Researcher: The target is a DUF1289 domain-containing protein, with this sequence: MSKKTPSSKTPSPCIDVCKFRRGGHCIGCSMTKAQKSLFKQLKKPAHQAGFVEMLMAQQDVMGKYSHWAPKYAKKCLKKGAPPPAALVARAKAS

The starting antibody Fv is: VH: QITLKESGPTLVKPTQTLTLTCTVSGFSLTSYDVNWIRQPPGKALEWLGVIEWDGDKRYNAAFMSRLTITKDNSKNQVVLTMNNMDPVDTATYYCARDYDIYSISGFAYWGQGTLVTVSS VL: DIQMTQSPSSLSASVGDRVTITCKASQDVIDFLAWYQQKPGKAPKLLIYDASSRQTGVPDRFSGSGYGTDFTFTISSLQPEDIATYFCQQDSSDTETFGQGTKLEIK

Co-folded model of the target and the binder:
């Protein structure tokens, strides 16, 4: 008896800009190099979803990241992964 | 009082190695990236590479086989080394810094540039 | 690498004219785009960063707009001191690339 779990892995929040100029934060996704490495270590979907939610809050505080959510959603679709719940909730609230 | 100034030889023979020093003032090399850009006479700007605040480097693929960028944070110096110079490498060489920690694009601070001529 | 194509390569305009220069990126650069003015023998001067933000001390006749791949730089009323070459630059990838430049002359 196999459980069918979503095979989707939450893609890295990185959107292939990878310039860490804002006090060590990426200008594309807001992650530091340490945060990027930490995300790679997360294995459980709940931990990955929590990381994305915290990252979105970080982006809101820092400002100038309104470009990220659409590009990350497109990355998720391209990789066959559903967008994380926090991203979907923000789109509906707007 | 943010300044950058390029120094080094103005004449280099073909095949020789060019070494240029960018001396910076008014900011810390541990907080900001420094880029090298060149401009051949009458032509467009060409980005050569960057040394980042944390010491990581990125190079333009066209030059990476012969280009090295290093820095000494305590001396406020960034050093460009370019091997095997050729007459087509004749250009004004600039070092430049980004605008500030809140701007995402653009180089707001440029050195005056130094013309390097490569000829026999 | 992301190619930046400027149009036109040169133009001639009269004092008081509205001048428009375009820059097209081969890939999406978001708003990570800058515009520079360069006068002969001088280093480039940053005018516009983040596609539409004016650098401190830049007159408000200079403006930029665009997002993604298509960008526009405008001088609303050309002045004699605006004779220069203008460049765009993308800053969205791990390399930096510049447009070929637009030489602006006063007729």
């Amino acid at each position: 008896m196999s459980k069918k779990t979503p095979s989707s892995k939450t893609p890295s929040p990185c959107i292939d800009v990878c310039k860490f100029r804002r006090g060590g934060h990426c200008i594309g996704c807001s992650m530091t190099k340490a945060q990027k490495s930490l995300f790679k270590q997360l294995k459980k979907p709940a931990h990955q979803a929590g990381f994305v939610e915290m990252l979105m809050a970080q982006q809101d505080v820092m400002g100038k990241y309104s470009h990220w959510a659409p590009k990350y959603a497109k990355k998720c679709l391209k990789k066959g992964a559903p967008p994380p719940a926090a991203l979907v909730a923000r789109a509906k609230a707007s | 009082q943010i300044t950058l100034k390029e120094s080094g030889p103005t004449l280099v023979k073909p095949t020789q190695t060019l070494t240029l020093t960018c001396t910076v003032s008014g900011f810390s090399l541990t907080s900001y990236d420094v880029n090298w850009i060149r401009q051949p006479p009458g032509k467009a700007l060409e980005w050569l590479g960057v040394i980042e605040w944390d010491g990581d480097k990125r190079y333009n693929a066209a030059f990476m086989s012969r280009l090295t960028i290093t820095k000494d944070n305590s001396k406020n110096q960034v050093v460009l080394t370019m091997n095997n110079m050729d007459p087509v490498d004749t250009a004004t060489y600039y070092c430049a810094r980004d605008y500030d920690i809140y701007s995402i694009s653009g180089f707001a601070y440029w050195g005056q540039g130094t013309l390097v001529t490569v000829s026999s | 690498d992301i190619q930046m194509t400027q149009s036109p390569s040169s133009l001639s305009a009269s004092v008081g004219d509205r001048v428009t220069i375009t820059c097209k990126a081969s890939q999406d650069v978001i708003d990570f785009l800058a515009w520079y003015q360069q006068k002969p023998g001088k280093a480039p001067k940053l005018l516009i960063y983040d596609a539409s933000s004016r650098q401190t001390g830049v007159p408000d006749r200079f403006s930029g707009s665009g997002y993604g791949t298509d960008f526009t730089f405008t001088i609303s009323s050309l002045q004699p001191e605006d004779i220069a070459t203008y460049f765009c630059q993308q800053d969205s990838s791990d390399t930096e690339t510049f447009g070929q430049g637009t030489k602006l002359e006063i007729k």

Modeller: All the structures and changes in binding here are computed predictions, not measurements.

Researcher: The first step is L:D94K, numbering sequentially along each chain, with L: and H: for the binder's light and heavy chains and no prefix for the target. Does it weaken or strengthen binding?

Modeller: The starting design can't be placed reliably on the target, so the contacts of this CDR-L3 aspartate are unknown. The swap strengthens predicted binding, and the variant becomes the template, the best design so far, on which the next swap is made. The lysine rests against C18. It forms no salt bridge, so the contacts don't show why reversing the charge helps.

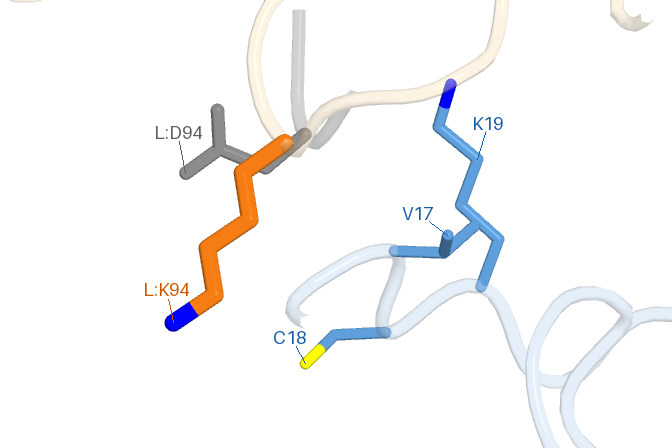
L:D94K beside target V17, C18 and K19, with the old side chain gray, the new one orange and the target's residues blue. Only one of the repeated predictions is pictured each time, with dashes for its possible hydrogen bonds; the text counts only contacts that most of the models share.

Researcher: In CDR-H3, H:I104 touches I27 and K64, and its backbone hydrogen-bonds to R21. How does H:I104P affect recognition?

Modeller: Predicted recognition looks essentially the same, so the template stays. Proline keeps the R21 bond and I27 but leaves K64. Elsewhere, gains such as an H:D98 salt bridge to R21 may offset lost contacts with G24 and the target's H67.

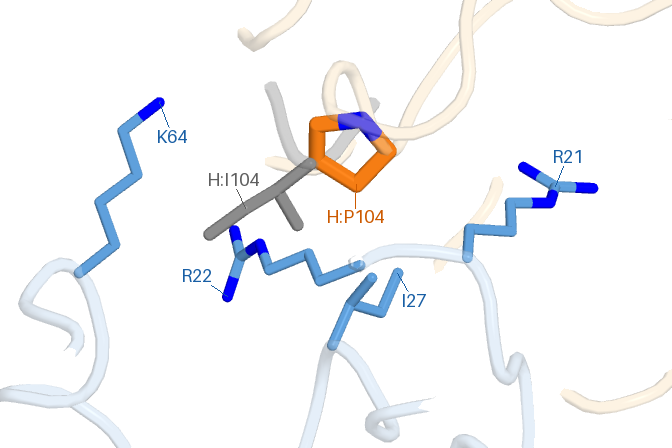
H:I104P with target R21, R22, I27 and K64.

Researcher: In CDR-H2, H:E52 forms a salt bridge with K33, and H:R58 grazes C18 and K19. In CDR-H3, H:D98 lies against R21. Rate H:E52W/H:R58H/H:D98F: helps, hurts, or neutral?

Modeller: It helps in the prediction, and all three swaps enter the template. Neither the tryptophan nor the histidine holds a steady contact, while the phenylalanine lies against R21. An aromatic ring can pair well with arginine's flat, charged end, but this step can't credit any one swap.

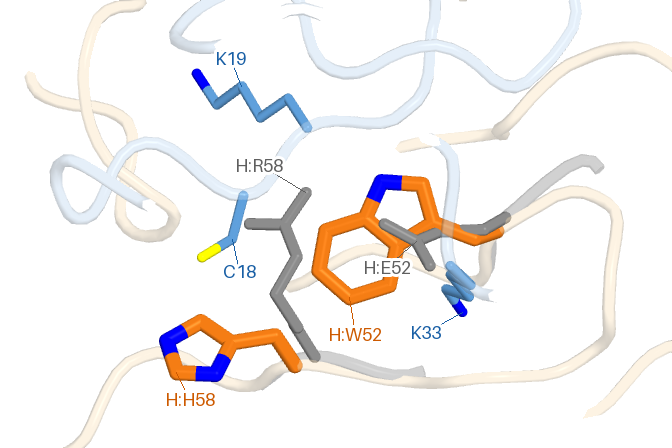
H:E52W/H:R58H with target C18, K19 and K33.

Researcher: L:E96 in CDR-L3 makes salt bridges to K19 and R21. Does L:E96G bring about stronger binding than the template's?

Modeller: No, predicted binding weakens, and the glutamate stays. Glycine only brushes K19, and backbone hydrogen bonds from H:Y102 to K64 and L:D91 to K19 disappear. A few new contacts elsewhere apparently can't replace an acid beside two basic side chains.

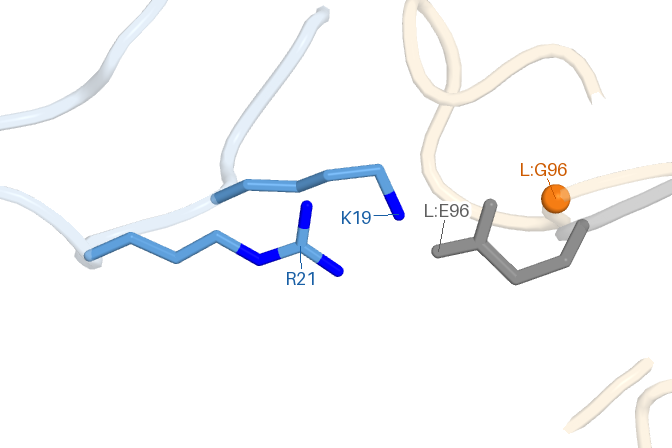
L:E96G with target K19 and R21.

Researcher: L:D50 in CDR-L2 has a salt bridge to K64. Is L:D50I likely to make the binder stickier?

Modeller: No, it is predicted to be far less sticky, and the swap is dropped. The binder no longer has a reliable position on the target. Isoleucine can't pair with lysine's charge, which is a plausible cause.

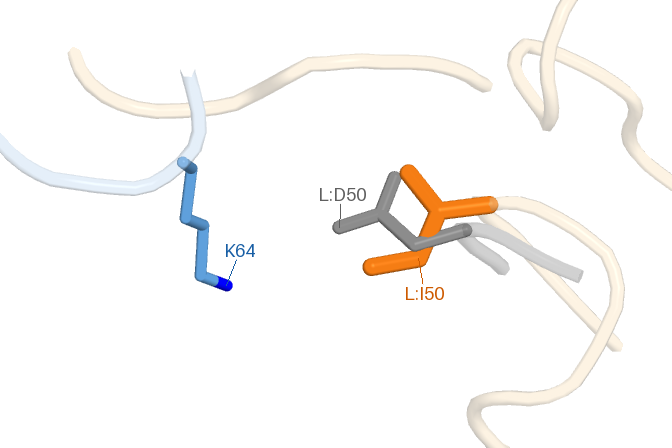
L:D50I with target K64.

Researcher: L:I30 in CDR-L1 sits against the target's H67 and K71. Any binding benefit from L:I30F?

Modeller: No predicted benefit and no harm, so isoleucine stays. The ring keeps both contacts and also reaches I15, but the L:D28 salt bridge to K71 and the H:Y102 backbone bond to K64 are lost. The extra hydrophobic contact may just balance those polar losses.

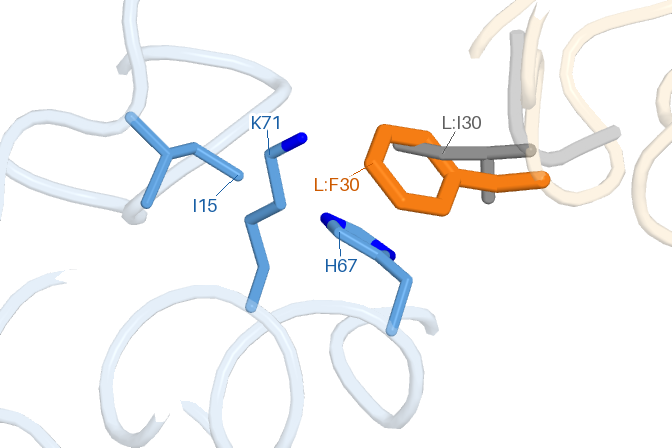
L:I30F with target I15, H67 and K71.

Researcher: H:W53 in CDR-H2 hydrogen-bonds to the F20 backbone and touches G24. H:F98 meets R21, and the backbone of L:S93 in CDR-L3 bonds to K19. Does H:W53F/H:F98Q/L:S93W weaken or strengthen binding?

Modeller: It greatly weakens predicted binding, and the template is unchanged. The complex is too uncertain to read contacts from. Phenylalanine lacks tryptophan's hydrogen-bonding NH, glutamine removes the ring beside R21, and tryptophan may crowd the serine's site. Any of these could contribute.

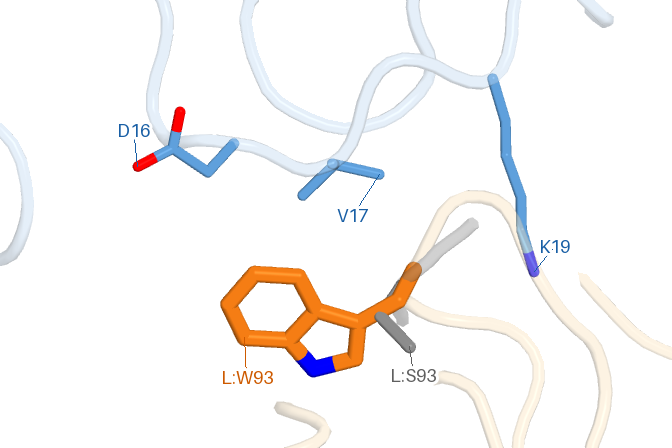
L:S93W with target D16, V17 and K19.

Researcher: Next is H:F98G/H:I104P/L:I30L. The phenylalanine contacts R21, H:I104 contacts R21, I27 and K64, and L:I30 contacts the target's H67 and K71. What happens to recognition?

Modeller: Predicted recognition suffers badly, and none of the swaps is kept. No dependable arrangement of the complex emerges. Proline alone is neutral on an earlier template, so suspicion falls on the glycine, which removes a ring and may loosen the loop. The leucine or the combination could also be responsible.

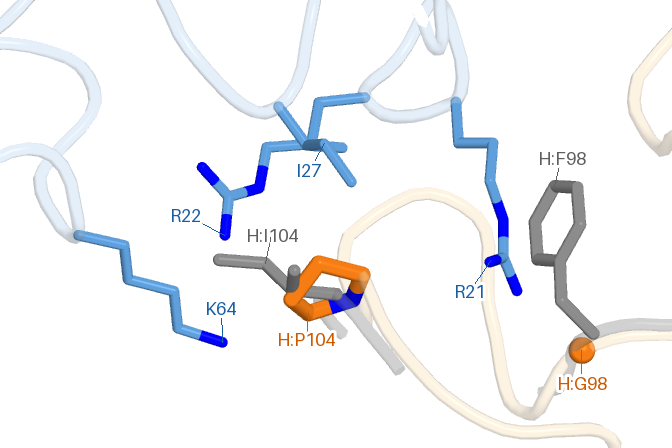
H:I104P/H:F98G with target R21, R22, I27 and K64.

Researcher: H:I104 still touches I27 and K64, with its backbone bonded to R21. How does H:I104P alone rate on the current template?

Modeller: It helps predicted binding and joins the template. Proline keeps the backbone bond and nestles against R21, R22 and I27. Elsewhere, H:D33 gains a salt bridge to R21, H:W52 meets F20, and H:D54 meets K33. The same swap is neutral before H:E52W/H:R58H/H:D98F, so its rigidity probably pays only with suitable neighbours.

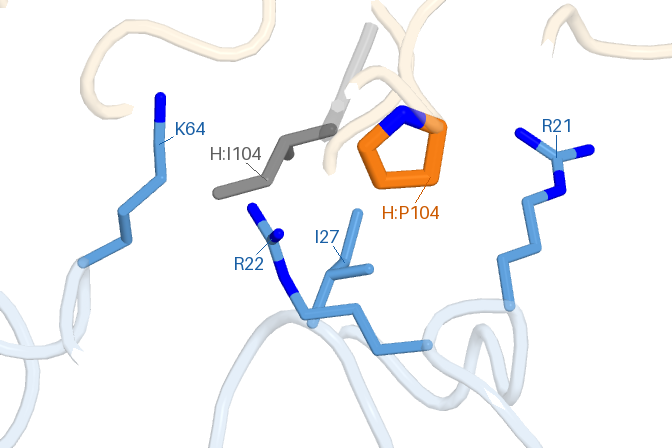
H:I104P with target R21, R22, I27 and K64.

Researcher: H:F98 lies against R21. Does H:F98P give stronger binding than the template has?

Modeller: No, modelled binding weakens sharply, so phenylalanine stays. Proline hardly reaches R21, and H:P104 loses its close fit against that arginine too. CDR-H3 gains backbone hydrogen bonds to R21 and G23, which suggests a rearranged loop that can't make up for the missing aromatic ring.

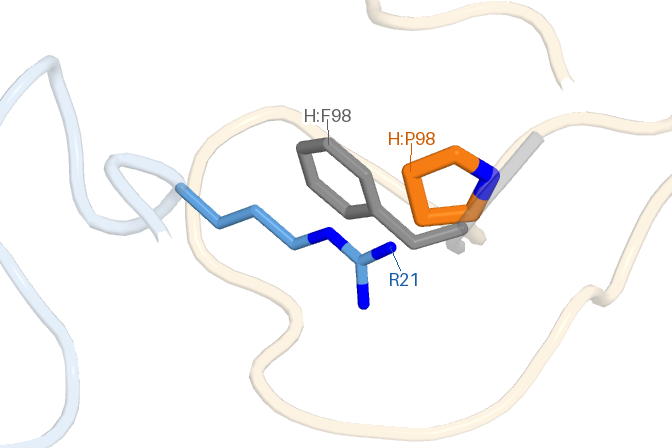
H:F98P with target R21.

Researcher: H:I101 in CDR-H3 touches R22. Is H:I101E likely to make the binder stickier?

Modeller: No, binding is expected to be unchanged, and the swap isn't kept. Glutamate touches R22 and G23 but forms no salt bridge. Simply placing an acid near an arginine seems not to be enough.

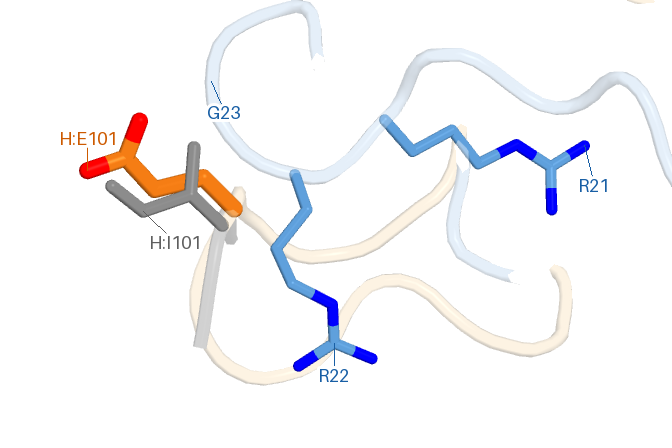
H:I101E with target R21, R22 and G23.

Researcher: H:W52 now rests against K19, F20 and R21. Any binding benefit from H:W52E, back to the starting residue?

Modeller: Yes, a predicted benefit, and this becomes the template. Glutamate restores the K33 salt bridge, and H:I101 gains contact with G23. Charge pairing seems to suit this position better than bulk. The earlier triple swap probably owes its gain to one or both of its other members.

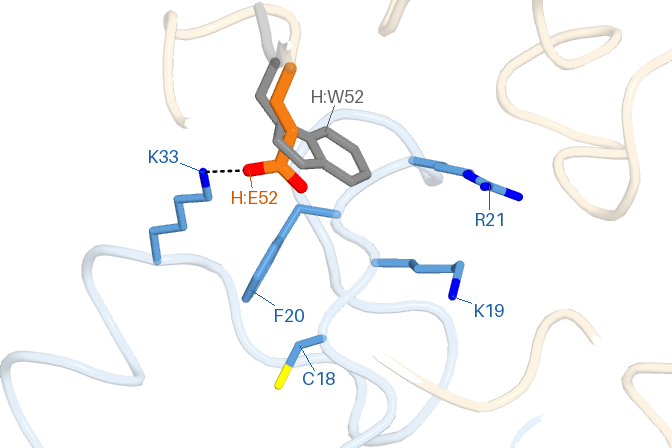
H:W52E with target C18, K19, F20, R21 and K33.

Researcher: L:F32 in CDR-L1 covers V17, I27 and G28. Does L:F32L weaken or strengthen binding?

Modeller: Neither; predicted binding is steady, and the template stands. Leucine keeps V17 and I27 but loses G28, while L:D91 gains a backbone hydrogen bond to K19. This nonpolar patch seems content with a hydrophobic partner, aromatic or not.

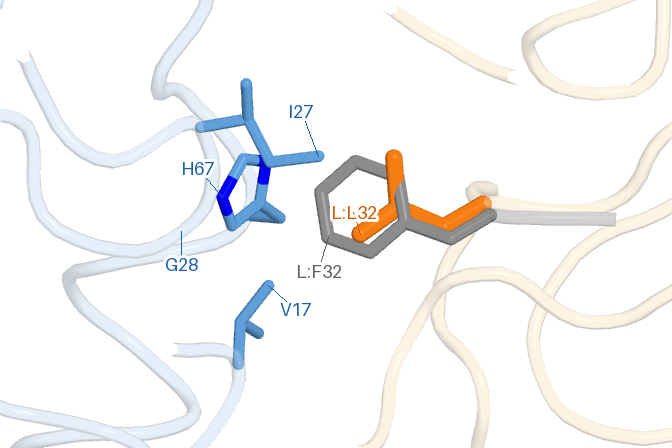
L:F32L with target V17, I27, G28 and H67.

Researcher: Returning to H:F98 and its contact with R21, can you help me understand the effect of H:F98M on recognition?

Modeller: Computed recognition suffers greatly, and the swap is dropped. Methionine still touches R21, but H:W53 loses its bond to the F20 backbone, and the snug contacts of H:I101 with R22 and H:P104 with R21 go. H:I101 instead makes backbone bonds to R22 and G23. Hydrophobicity alone appears insufficient; the flat ring may hold R21 and the surrounding loops in place.

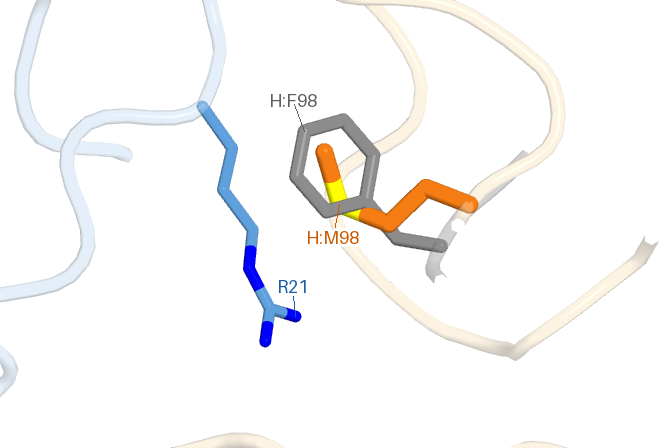
H:F98M with target R21.

Researcher: H:P104 fits against R21, R22 and I27, with a backbone bond to R21. Does H:P104I bring about stronger binding?

Modeller: No, predicted binding is far weaker, so proline stays. Isoleucine keeps the backbone bond and touches R22, I27 and K64, and L:D50 regains its K64 salt bridge. But the fit against R21 is lost, and H:I101 leaves R22 and G23. Proline probably shapes the loop to follow this stretch of the target.

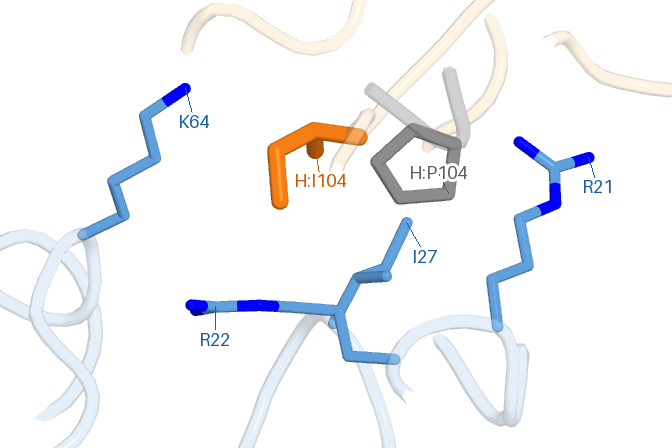
H:P104I with target R21, R22, I27 and K64.

Researcher: H:D33 in CDR-H1 now only skims R21. In CDR-L3, L:S92 grazes D16 and V17, and the L:S93 backbone bonds to K19. Is H:D33Q/L:S92M/L:S93Y likely to make the binder stickier?

Modeller: No, it is predicted to be much less sticky, and the template stays. Glutamine hydrogen-bonds to R21, methionine meets V17, and tyrosine keeps the K19 bond. Among other shifts, though, H:W53 loses its bond to F20 and L:F32 leaves V17. The larger side chains may displace useful contacts, but their effects can't be separated.

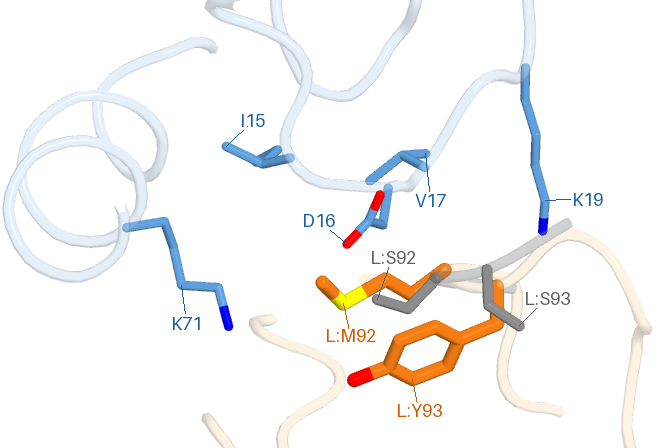
L:S92M/L:S93Y with target I15, D16, V17, K19 and K71.

Researcher: L:S93 holds K19 through its backbone. Any binding benefit from L:S93K?

Modeller: Neither benefit nor harm is predicted, so serine stays. Lysine keeps that bond and adds a salt bridge to D16 and a hydrogen bond to its backbone. The cost of ordering a flexible side chain and stripping away its water may cancel those gains.

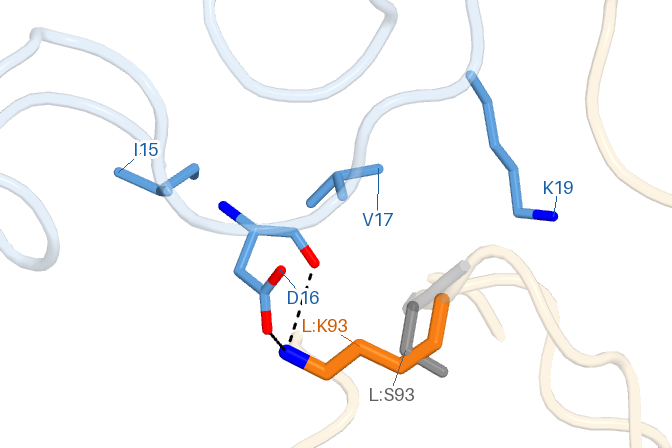
L:S93K with target I15, D16, V17 and K19.

Researcher: L:E96 pairs with both K19 and R21. Does L:E96D weaken or strengthen binding?

Modeller: Neither; it holds steady in the prediction, and glutamate stays. The shorter aspartate keeps only the K19 salt bridge. Set beside the glycine result, this suggests that having an acid here matters more than reaching both partners.

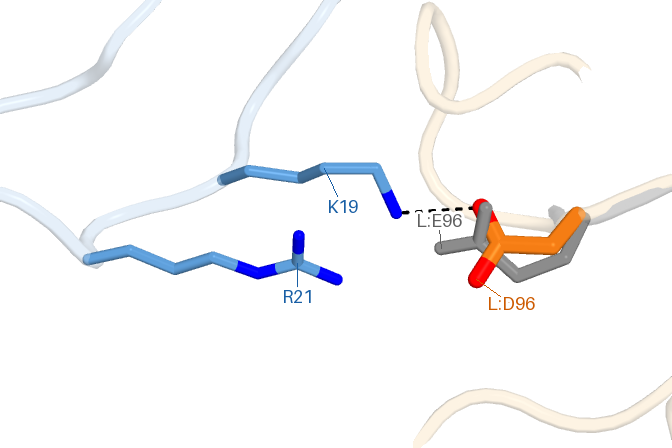
L:E96D with target K19 and R21.

Researcher: Which design is best overall?

Modeller: The template carrying H:R58H/H:D98F/H:I104P/L:D94K. Its predicted binding is far better than the starting design's, and its interface is modelled with confidence. Its sequence is: VH: QITLKESGPTLVKPTQTLTLTCTVSGFSLTSYDVNWIRQPPGKALEWLGVIEWDGDKHYNAAFMSRLTITKDNSKNQVVLTMNNMDPVDTATYYCARFYDIYSPSGFAYWGQGTLVTVSS VL: DIQMTQSPSSLSASVGDRVTITCKASQDVIDFLAWYQQKPGKAPKLLIYDASSRQTGVPDRFSGSGYGTDFTFTISSLQPEDIATYFCQQDSSKTETFGQGTKLEIK

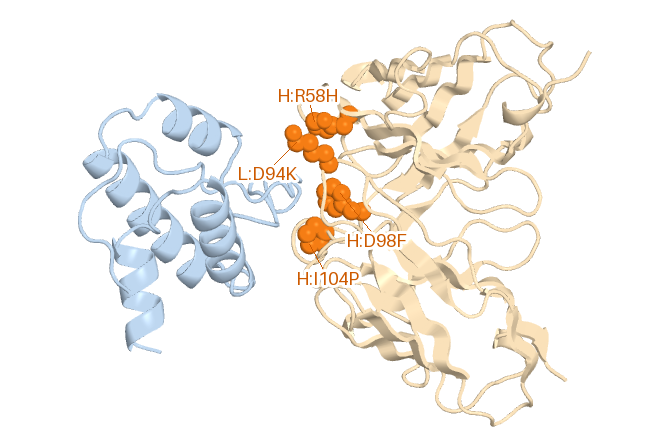
The whole final complex, with the target pale blue, the binder pale orange and the side chains that differ from the start as orange spheres.

Researcher: What does this target want from a binder?

Modeller: The predictions favor acids placed to pair with a basic site made mostly of loops. H:E52, H:D54 and H:D56 surround K33, L:D91 and L:E96 pair with K19 and R21, and L:D28 meets K71. Around R21 they favor shape as well: an aromatic ring at H:F98 and, in that setting, a rigid H:P104.

Lysine is preferred to aspartate at L:K94, beside C18. H:W53 supplies a hydrogen bond to the F20 backbone, though no swap tests it alone. L:I30 and L:F32 provide hydrophobic contact with some freedom of size, while H:I101 and L:S93 each tolerate a charged replacement.

The predictions argue against replacing H:F98, even with methionine, undoing the proline, or giving up the acids at H:E52 and L:E96. They also disfavor isoleucine at L:D50, although its salt bridge is absent from the final complex. Extra contacts alone are a poor guide to predicted binding, especially when they displace existing ones.